Scientist: The surface this binder covers is mostly one helical stretch near the start of the target, plus a neighbouring loop. The target is a bacterial DUF4440 domain-containing protein, and the binder is a minibinder whose contacts come from two helices.
Target sequence: MSHLERSLVKAELDRLTMKFFQAVSFEPGEAPSYASIAALFIERGLLIKNVGSAPEISSVQEFIAPREALVGSGTLTRFHESEISESTLIFGNVAHRFSAYAKSGTLNAKPFEARGMITTQFVNTPEGWKMSAMAWDDERPGLSIDKATEHSS
Starting design: GLFARLRALQRFLRYLQRDLRQARQERRQAEQRREQEGPTDAIEELIAELRYVEEVLEDLIADTRQDIAEVKERIRRSGLGGASAADLALLAED

In silico complex, binder last:
């Protein structure tokens, strides 16, 4: 894989990741673009929240539906998620990305904030690169993104 | 927030533009080689690959510019309260 070809693949993976975070983020008075998430994933793609005591494994629609309900009822009125840093490895038609993220929002009129790590798996398909799985966990006492990323400025 | 997203998109746009300039330079160099040394299968394949890379980068740049425009409009609708001078400069950036 040439340097330019690799840079092109990396740019596409960056774009997919940015579109995911854009799709889950919205301001008060806006409708989020949750439906656009499906185009980012393969049909049988998985999203796995592993913040609690056991993983919550979802299809794309199982991820979207409860969030649509929270927004529609006025329970969730703001959500922002963005990538702080990433490490991406590409081998032919497969790739993985390990990202630190920050999220914030307003749930039941109470603000919340969290940071964490998300791992994203990608596959190249006849329709282009797609996500096949995402899994994430939030920071908590004894678990910090600073140690997970080992970044120095 | 929306300004952090705008900053990330504009950084990404600049990275894509740099890559496009590099691909165009490499293609022109390969075309010069072809004129000087005559066509070969390898040179023709390289030129074709670089043209494809340029086309995809141009599409990514257009998509990113559209995303930037959308985020700027969302910022305008939400108001500019609490915006820093750096944030306002991001709105002015093309």
């Amino acid at each position: 894989m040439s340097h330019l070809e690799r840079s092109l693949v990396k740019a596409e993976l960056d774009r997919l990741t940015m579109k995911f975070f854009q799709a889950v983020s919205f301001e008060p008075g806006e409708a989020p673009s949750y439906a656009s998430i499906a185009a980012l994933f393969i049909e049988r793609g998985l999203l796995i929240k592993n913040v609690g005591s056991a993983p919550e494994i979802s299809s794309v629609q199982e991820f979207i539906a409860p969030r649509e309900a929270l927004v529609g009822s006025g329970t969730l009125t703001r959500f922002h998620e963005s990538e702080i840093s990433e490490s991406t490895l590409i081998f032919g038609n497969v790739a993985h990305r390990f990202s630190a993220y920050a999220k914030s929002g307003t749930l039941n009129a109470k603000p919340f904030e969290a940071r964490g790590m998300i791992t994203t798996q990608f596959v190249n398909t006849p329709e282009g690169w797609k996500m096949s799985a995402m899994a994430w966990d939030d920071e908590r006492p004894g678990l910090s993104i600073d140690k997970a990323t080992e970044h120095s400025s | 927030g929306l300004f952090a997203r705008l900053r990330a998109l504009q950084r990404f746009l600049r990275y894509l533009q740099r890559d496009l300039r590099q691909a165009r330079q490499e293609r022109r160099q390969a075309e010069q080689r072809r004129e000087q040394e005559g066509p070969t299968d390898a040179i023709e394949e390289l030129i074709a690959e670089l043209r494809y890379v340029e086309e995809v980068l141009e599409d990514l740049i257009a998509d990113t510019r559209q995303d930037i425009a959308e985020v700027k409009e969302r910022i305008r609708r939400s108001g500019l309260g609490g915006a820093s001078a750096a944030d306002l400069a991001l709105l002015a950036e093309d």
What does that surface offer, and how does the starting design meet it?

Colleague: On the target, the helical stretch runs from H3 to Q22. It mixes apolar side chains (L4, L8, A11, M18) with charged ones (E5, E12, D14, R15, K19). The loop beyond it adds S25, F26, E27 and E30. Binder helix 1 lays L2, R5, L9 and F12 along this surface. Binder helix 2 brings V56, L57 and L60, then the acids D63 and D67 facing target K19, and finally R74, which reaches target S25 and E30. Everything here, from the structures to the verdicts on binding, is calculated; none of it has been measured at the bench.

Scientist: Start with L9N. In the parent, the binder's L9 rests against target M18. What happens when that leucine becomes a polar asparagine?

Colleague: The substitution is predicted to boost binding, so L9N joins the parent. N9 gives up M18 and hydrogen-bonds to target Q22, while the binder's R5 gains a hydrogen bond to target S25. A likely reason is that a polar side chain suits polar Q22, while F12 still covers M18.

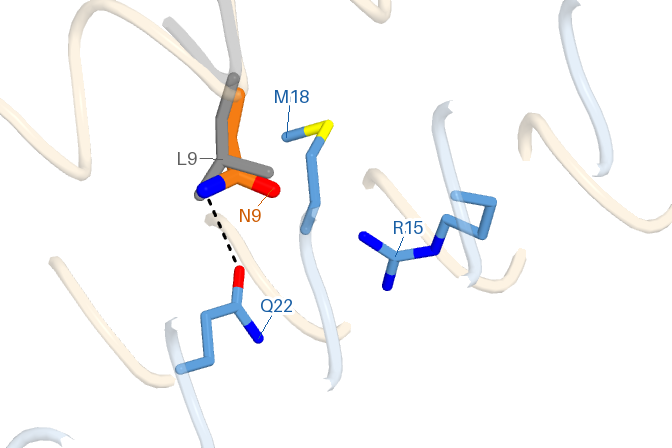
Close-up of L9N, with the old side chain in gray, the new one in orange and target residues R15, M18 and Q22 in blue. In every panel, a dashed line is a polar contact in that particular model; the text follows the consensus of the predictions, so the two can differ.

Scientist: Next is F12L, one turn further along helix 1. F12 touches target A11, D14, R15 and M18. Can a smaller, non-aromatic side chain do the same job?

Colleague: Binding is predicted to diminish strongly, and the parent keeps F12. The model doesn't place L12 with any confidence, so its new contacts can't be read. The loss probably reflects leucine's smaller size and missing ring at a spot where phenylalanine spans several target residues.

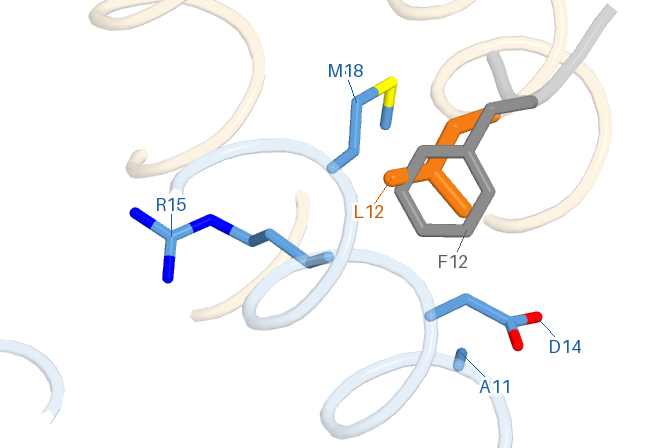
Close-up of F12L beside target residues A11, D14, R15 and M18.

Scientist: E26K reverses a charge at the far end of helix 1, where the binder's E26 lies against target L4. Does the sign matter there?

Colleague: Apparently not: the variant is predicted to be neutral, and E26 stays in the parent. K26 settles on nothing in the target. Elsewhere the changes go both ways. The binder's L2 gains a hydrogen bond from its backbone to target E27, but D63 trades its salt bridge with target K19 for contact with R15. Since E26 was only touching an apolar leucine, its charge may have had little to do.

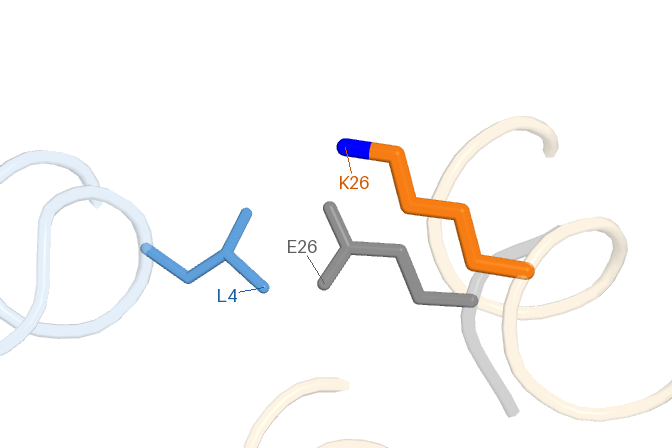
Close-up of E26K near target residue L4.

Scientist: What about Y15L? The binder's Y15 has no lasting contact with the target, so this swaps one idle side chain for a smaller, fully apolar one.

Colleague: It is predicted to be neutral, and the parent is unchanged. L15 finds no lasting partner either, and the only shift is that the binder's Q22 lets go of target L4. With neither residue engaged, there is little for the substitution to alter.

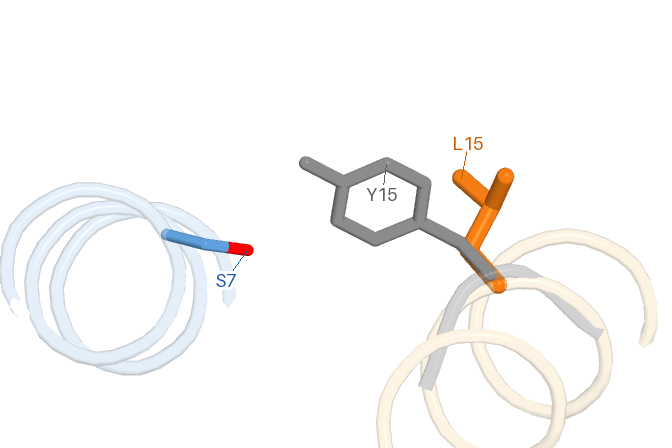
Close-up of Y15L near target residue S7.

Scientist: D19E keeps the negative charge and lengthens the side chain by one carbon. In the parent, D19 hydrogen-bonds to target S7. Does the longer acid hold on?

Colleague: No, and the variant is predicted to be deleterious, so D19 stays. E19 makes no lasting contact, and the binder's Q22 and E26 both come away from target L4. E49 does pick up a hydrogen bond to target S2, but that doesn't rescue the prediction. The extra length may simply be a poor fit for S7.

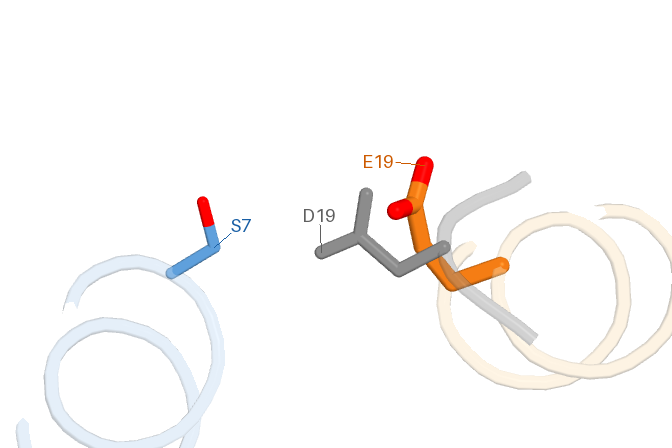
Close-up of D19E near target residue S7.

Scientist: V56I also adds a single carbon, this time on helix 2, where V56 sits against target L8. Would a slightly larger apolar side chain help?

Colleague: It is predicted to be strongly deleterious, and V56 is retained. I56 still touches L8, and R74 still hydrogen-bonds to the backbone of target S25. Other binder contacts slip, though: F12 leaves target D14, Q22 leaves L4 and L60 leaves R15. The added bulk may crowd the interface, but the contacts alone don't explain so large a drop.

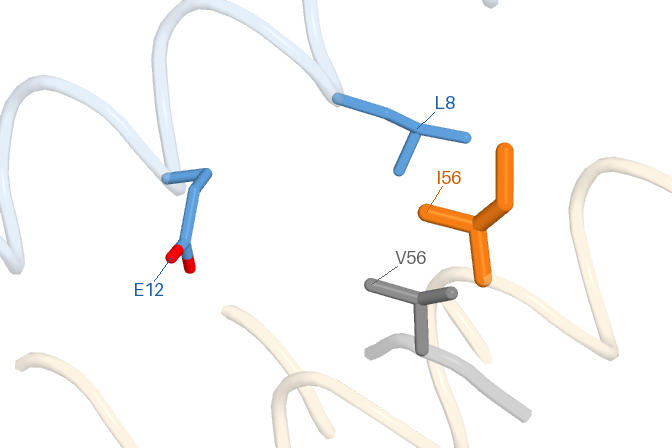
Close-up of V56I near target residues L8 and E12.

Scientist: Now R5I, back on helix 1. The parent's R5 lies against target Q22 and hydrogen-bonds to S25. Isoleucine can't make that hydrogen bond. What is the verdict?

Colleague: This variant is predicted to be beneficial, so the parent now carries L9N and R5I. I5 keeps the contact with target Q22 and gives up the one with S25. There are costs elsewhere, including the binder's D63 now lying close to target E12, an acid near an acid. Perhaps an apolar side chain is easier to bury here than a charged one, though the listed contacts don't show a clear source for the gain.

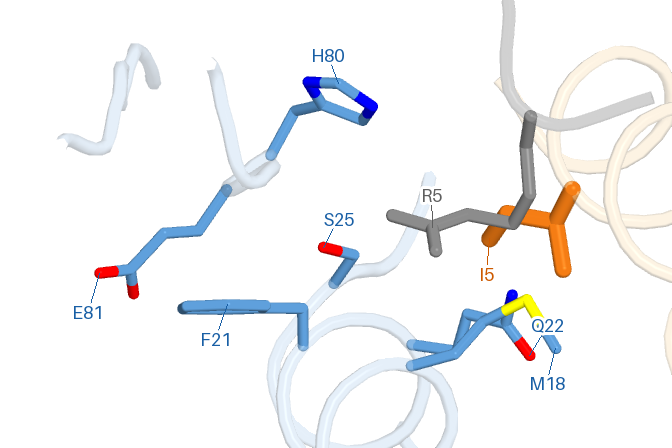
Close-up of R5I near target residues M18, F21, Q22, S25, H80 and E81.

Scientist: R74K keeps the positive charge on helix 2. In this parent, R74 hydrogen-bonds to the backbone of target Q22 and S25 and forms a salt bridge with E30. Is lysine an adequate stand-in?

Colleague: Far from it: the prediction is a large loss of binding, and R74 stays. K74 turns to other partners, hydrogen-bonding to the backbone of target A31 and to S33, and the salt bridge with E30 is gone. Arginine's broader charged group can serve several partners at once, which probably matters more here than charge alone.

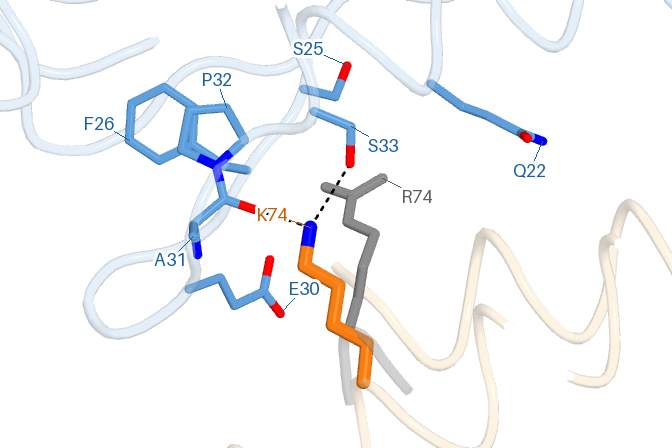
Close-up of R74K near target residues Q22, S25, F26, E30, A31, P32 and S33.

Scientist: Position 19 comes up again with D19L. Since R5I entered the parent, D19 no longer has a lasting contact with the target. What does an apolar side chain do there?

Colleague: It is predicted to improve binding, and D19L is carried forward alongside L9N and R5I. L19 lies against target S7, and the binder's Q22 and E26 regain their contacts with target L4. The close approach of D63 to target E12 also disappears. Leucine may suit this spot because it needs no polar partner and adds apolar surface near L4.

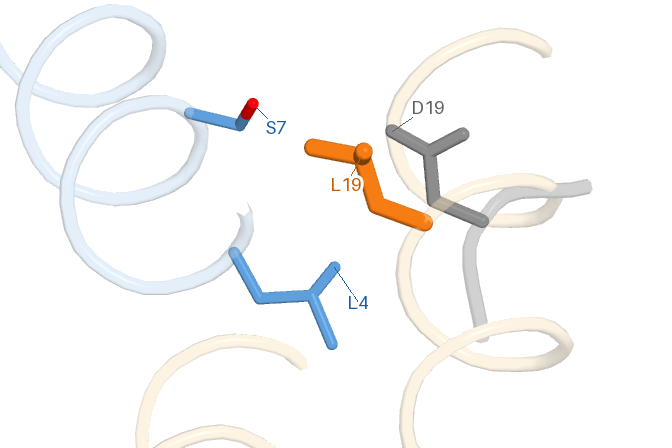
Close-up of D19L near target residues L4 and S7.

Scientist: D67S removes an acid from helix 2. In the current parent, D67 forms salt bridges with target R15 and K19. Does losing them hurt?

Colleague: Not by this prediction, which comes out neutral; D67 remains. S67 has no lasting contact, but the binder's D63 now forms salt bridges with both R15 and K19. That neighbouring acid probably compensates for the missing charge.

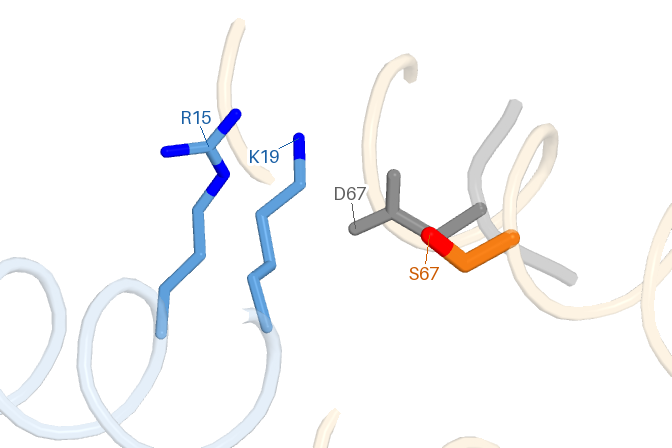
Close-up of D67S near target residues R15 and K19.

Scientist: Then E49F. The binder's E49 sits against target E5, so two negative charges are close together. Would an aromatic ring be better company?

Colleague: The substitution is predicted to make no real difference, and E49 stays. F49 also rests on E5, and the binder's V53 gains contact with target L4. Against that, Q22 and E26 lose L4, and L60 loses A11. Relief from the like charges may be offset by those losses.

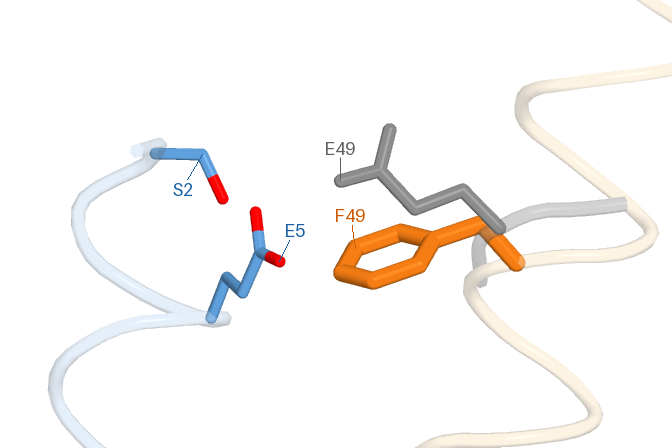
Close-up of E49F near target residues S2 and E5.

Scientist: L57M exchanges one apolar side chain for a more flexible one. L57 touches target L8. Does methionine change the picture?

Colleague: Hardly. The variant is predicted to be neutral and isn't adopted. M57 touches L8 just as L57 does, so the likely reason is that one apolar contact replaces another.

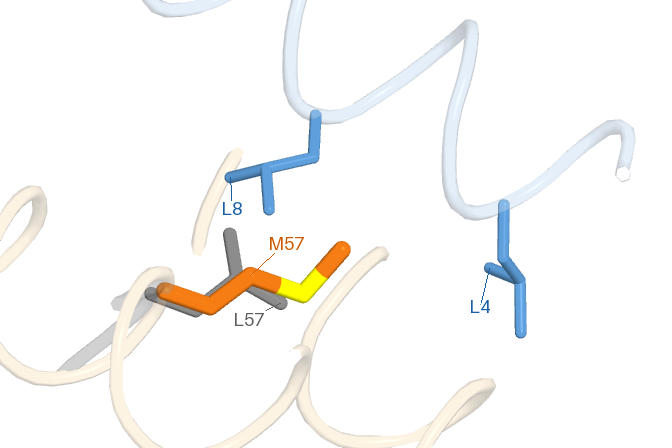
Close-up of L57M near target residues L4 and L8.

Scientist: E70G strips off a whole side chain. E70 has only a marginal contact with target K19, but glycine also tends to loosen a helix. Which consideration wins?

Colleague: Neither shows up, as binding is predicted to hold steady; the parent keeps E70. G70 makes no lasting contact with the target. The lost side chain was contributing little, which fits the result. Any effect on the helix itself can't be judged from these contacts.

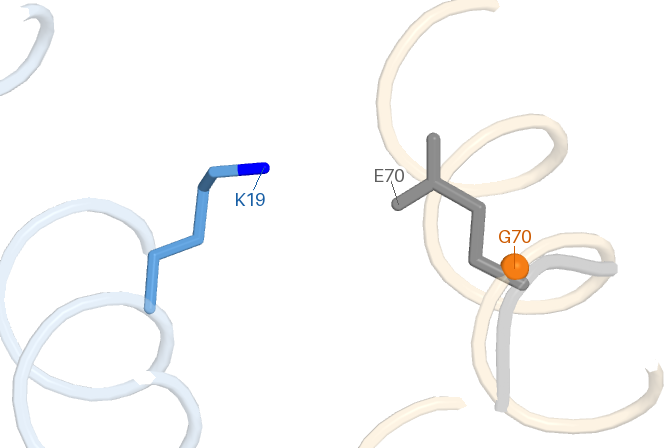
Close-up of E70G near target residue K19.

Scientist: Q22E puts a negative charge on helix 1, at a residue that lies against target L4. Is the charge tolerated?

Colleague: It seems to be: the prediction is neutral, and Q22 stays in place. E22 keeps the contact with L4. The two side chains are nearly the same size, so the same contact probably remains available to both.

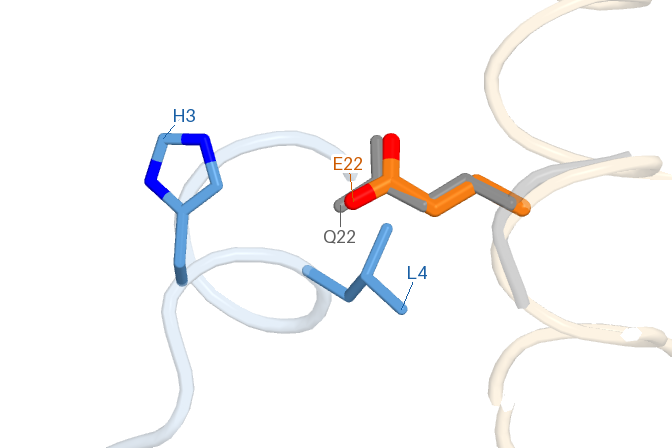
Close-up of Q22E near target residues H3 and L4.

Scientist: Back to position 67 with D67E. The acid is kept but made longer, and D67 still has its salt bridges with target R15 and K19. Does the extra reach help?

Colleague: It is predicted neither to help nor to harm, so D67 is retained. E67 has only weak contact with target K19 and Q22, while the binder's D63 again forms salt bridges with R15 and K19. I5 also reaches target H80. As with serine, D63 appears to cover for the change.

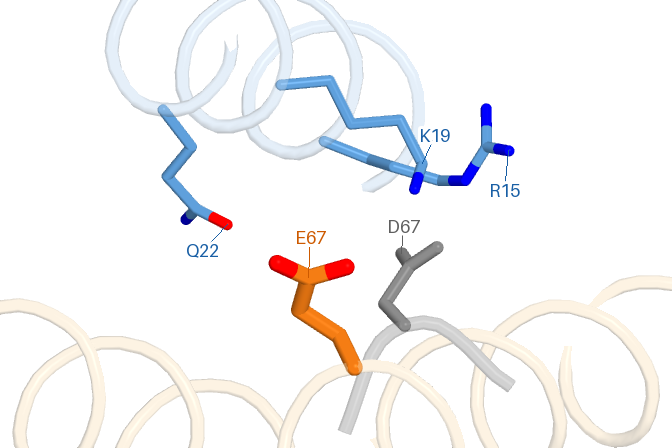
Close-up of D67E near target residues R15, K19 and Q22.

Scientist: And L57F, with a bulky aromatic ring in place of the leucine over target L8?

Colleague: Neutral again by prediction, with L57 kept. F57 also rests on L8, so this spot seems to accept apolar side chains of different shapes.

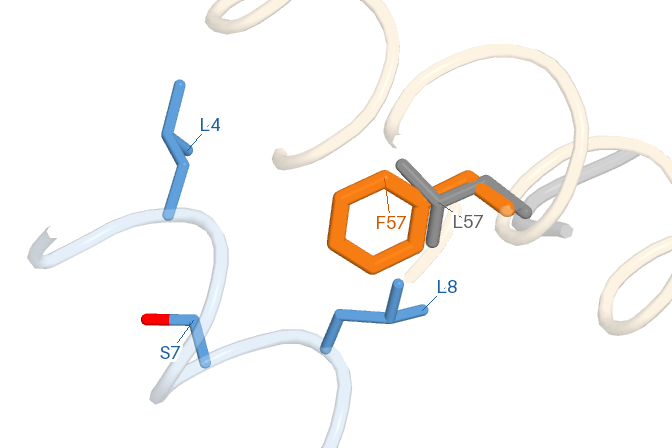
Close-up of L57F near target residues L4, S7 and L8.

Scientist: Which design does that leave on top?

Colleague: The parent with L9N, R5I and D19L, which is predicted to bind far better than the starting design. Its modelled interface is confident, though whether it binds in reality is unknown.
Final design: GLFAILRANQRFLRYLQRLLRQARQERRQAEQRREQEGPTDAIEELIAELRYVEEVLEDLIADTRQDIAEVKERIRRSGLGGASAADLALLAED

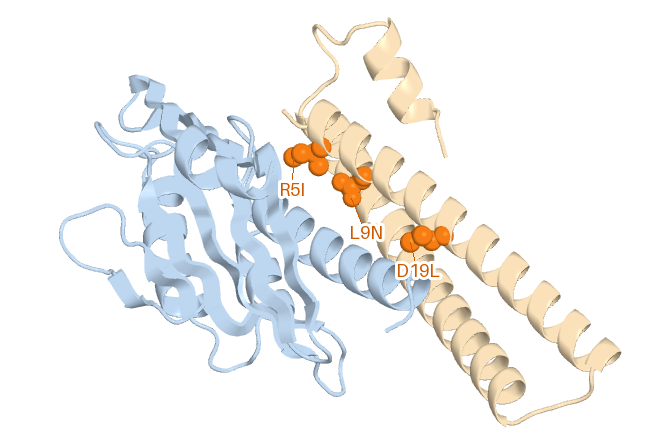
The whole final complex, with the target in pale blue, the binder in pale orange and the side chains that differ from the start as orange spheres.

Scientist: So what does this target want from a binder?

Colleague: The predictions favor three anchors. Position 12 wants phenylalanine, to cover target A11, D14, R15 and M18; leucine falls well short. Position 74 wants arginine, for the backbone of S25 and the charge of E30; lysine is a poor substitute. Position 56 wants valine against L8, and even one more carbon is costly, for reasons the contacts leave open.

Scientist: And the three substitutions that were carried forward?

Colleague: Each was tried alone on its parent, so each gain belongs to that change, in that background. Asparagine is favored over leucine at position 9, near target Q22, and isoleucine over arginine at position 5. At position 19, leucine beats aspartate, while glutamate does worse than aspartate, so a longer acid is best avoided there.

Scientist: Where is there freedom?

Colleague: Position 57 accepts leucine, methionine or phenylalanine over target L8; no polar residue was tried. Position 67 tolerates serine or glutamate, seemingly because D63 can still pair with R15 and K19, so removing both acids would be an untested risk. The single changes tried at 15, 22, 26, 49 and 70 are also predicted to be neutral. The broad advice is to protect the phenylalanine, the valine and the arginine, put apolar side chains at 5 and 19, and not assume that a similar residue will do the same job.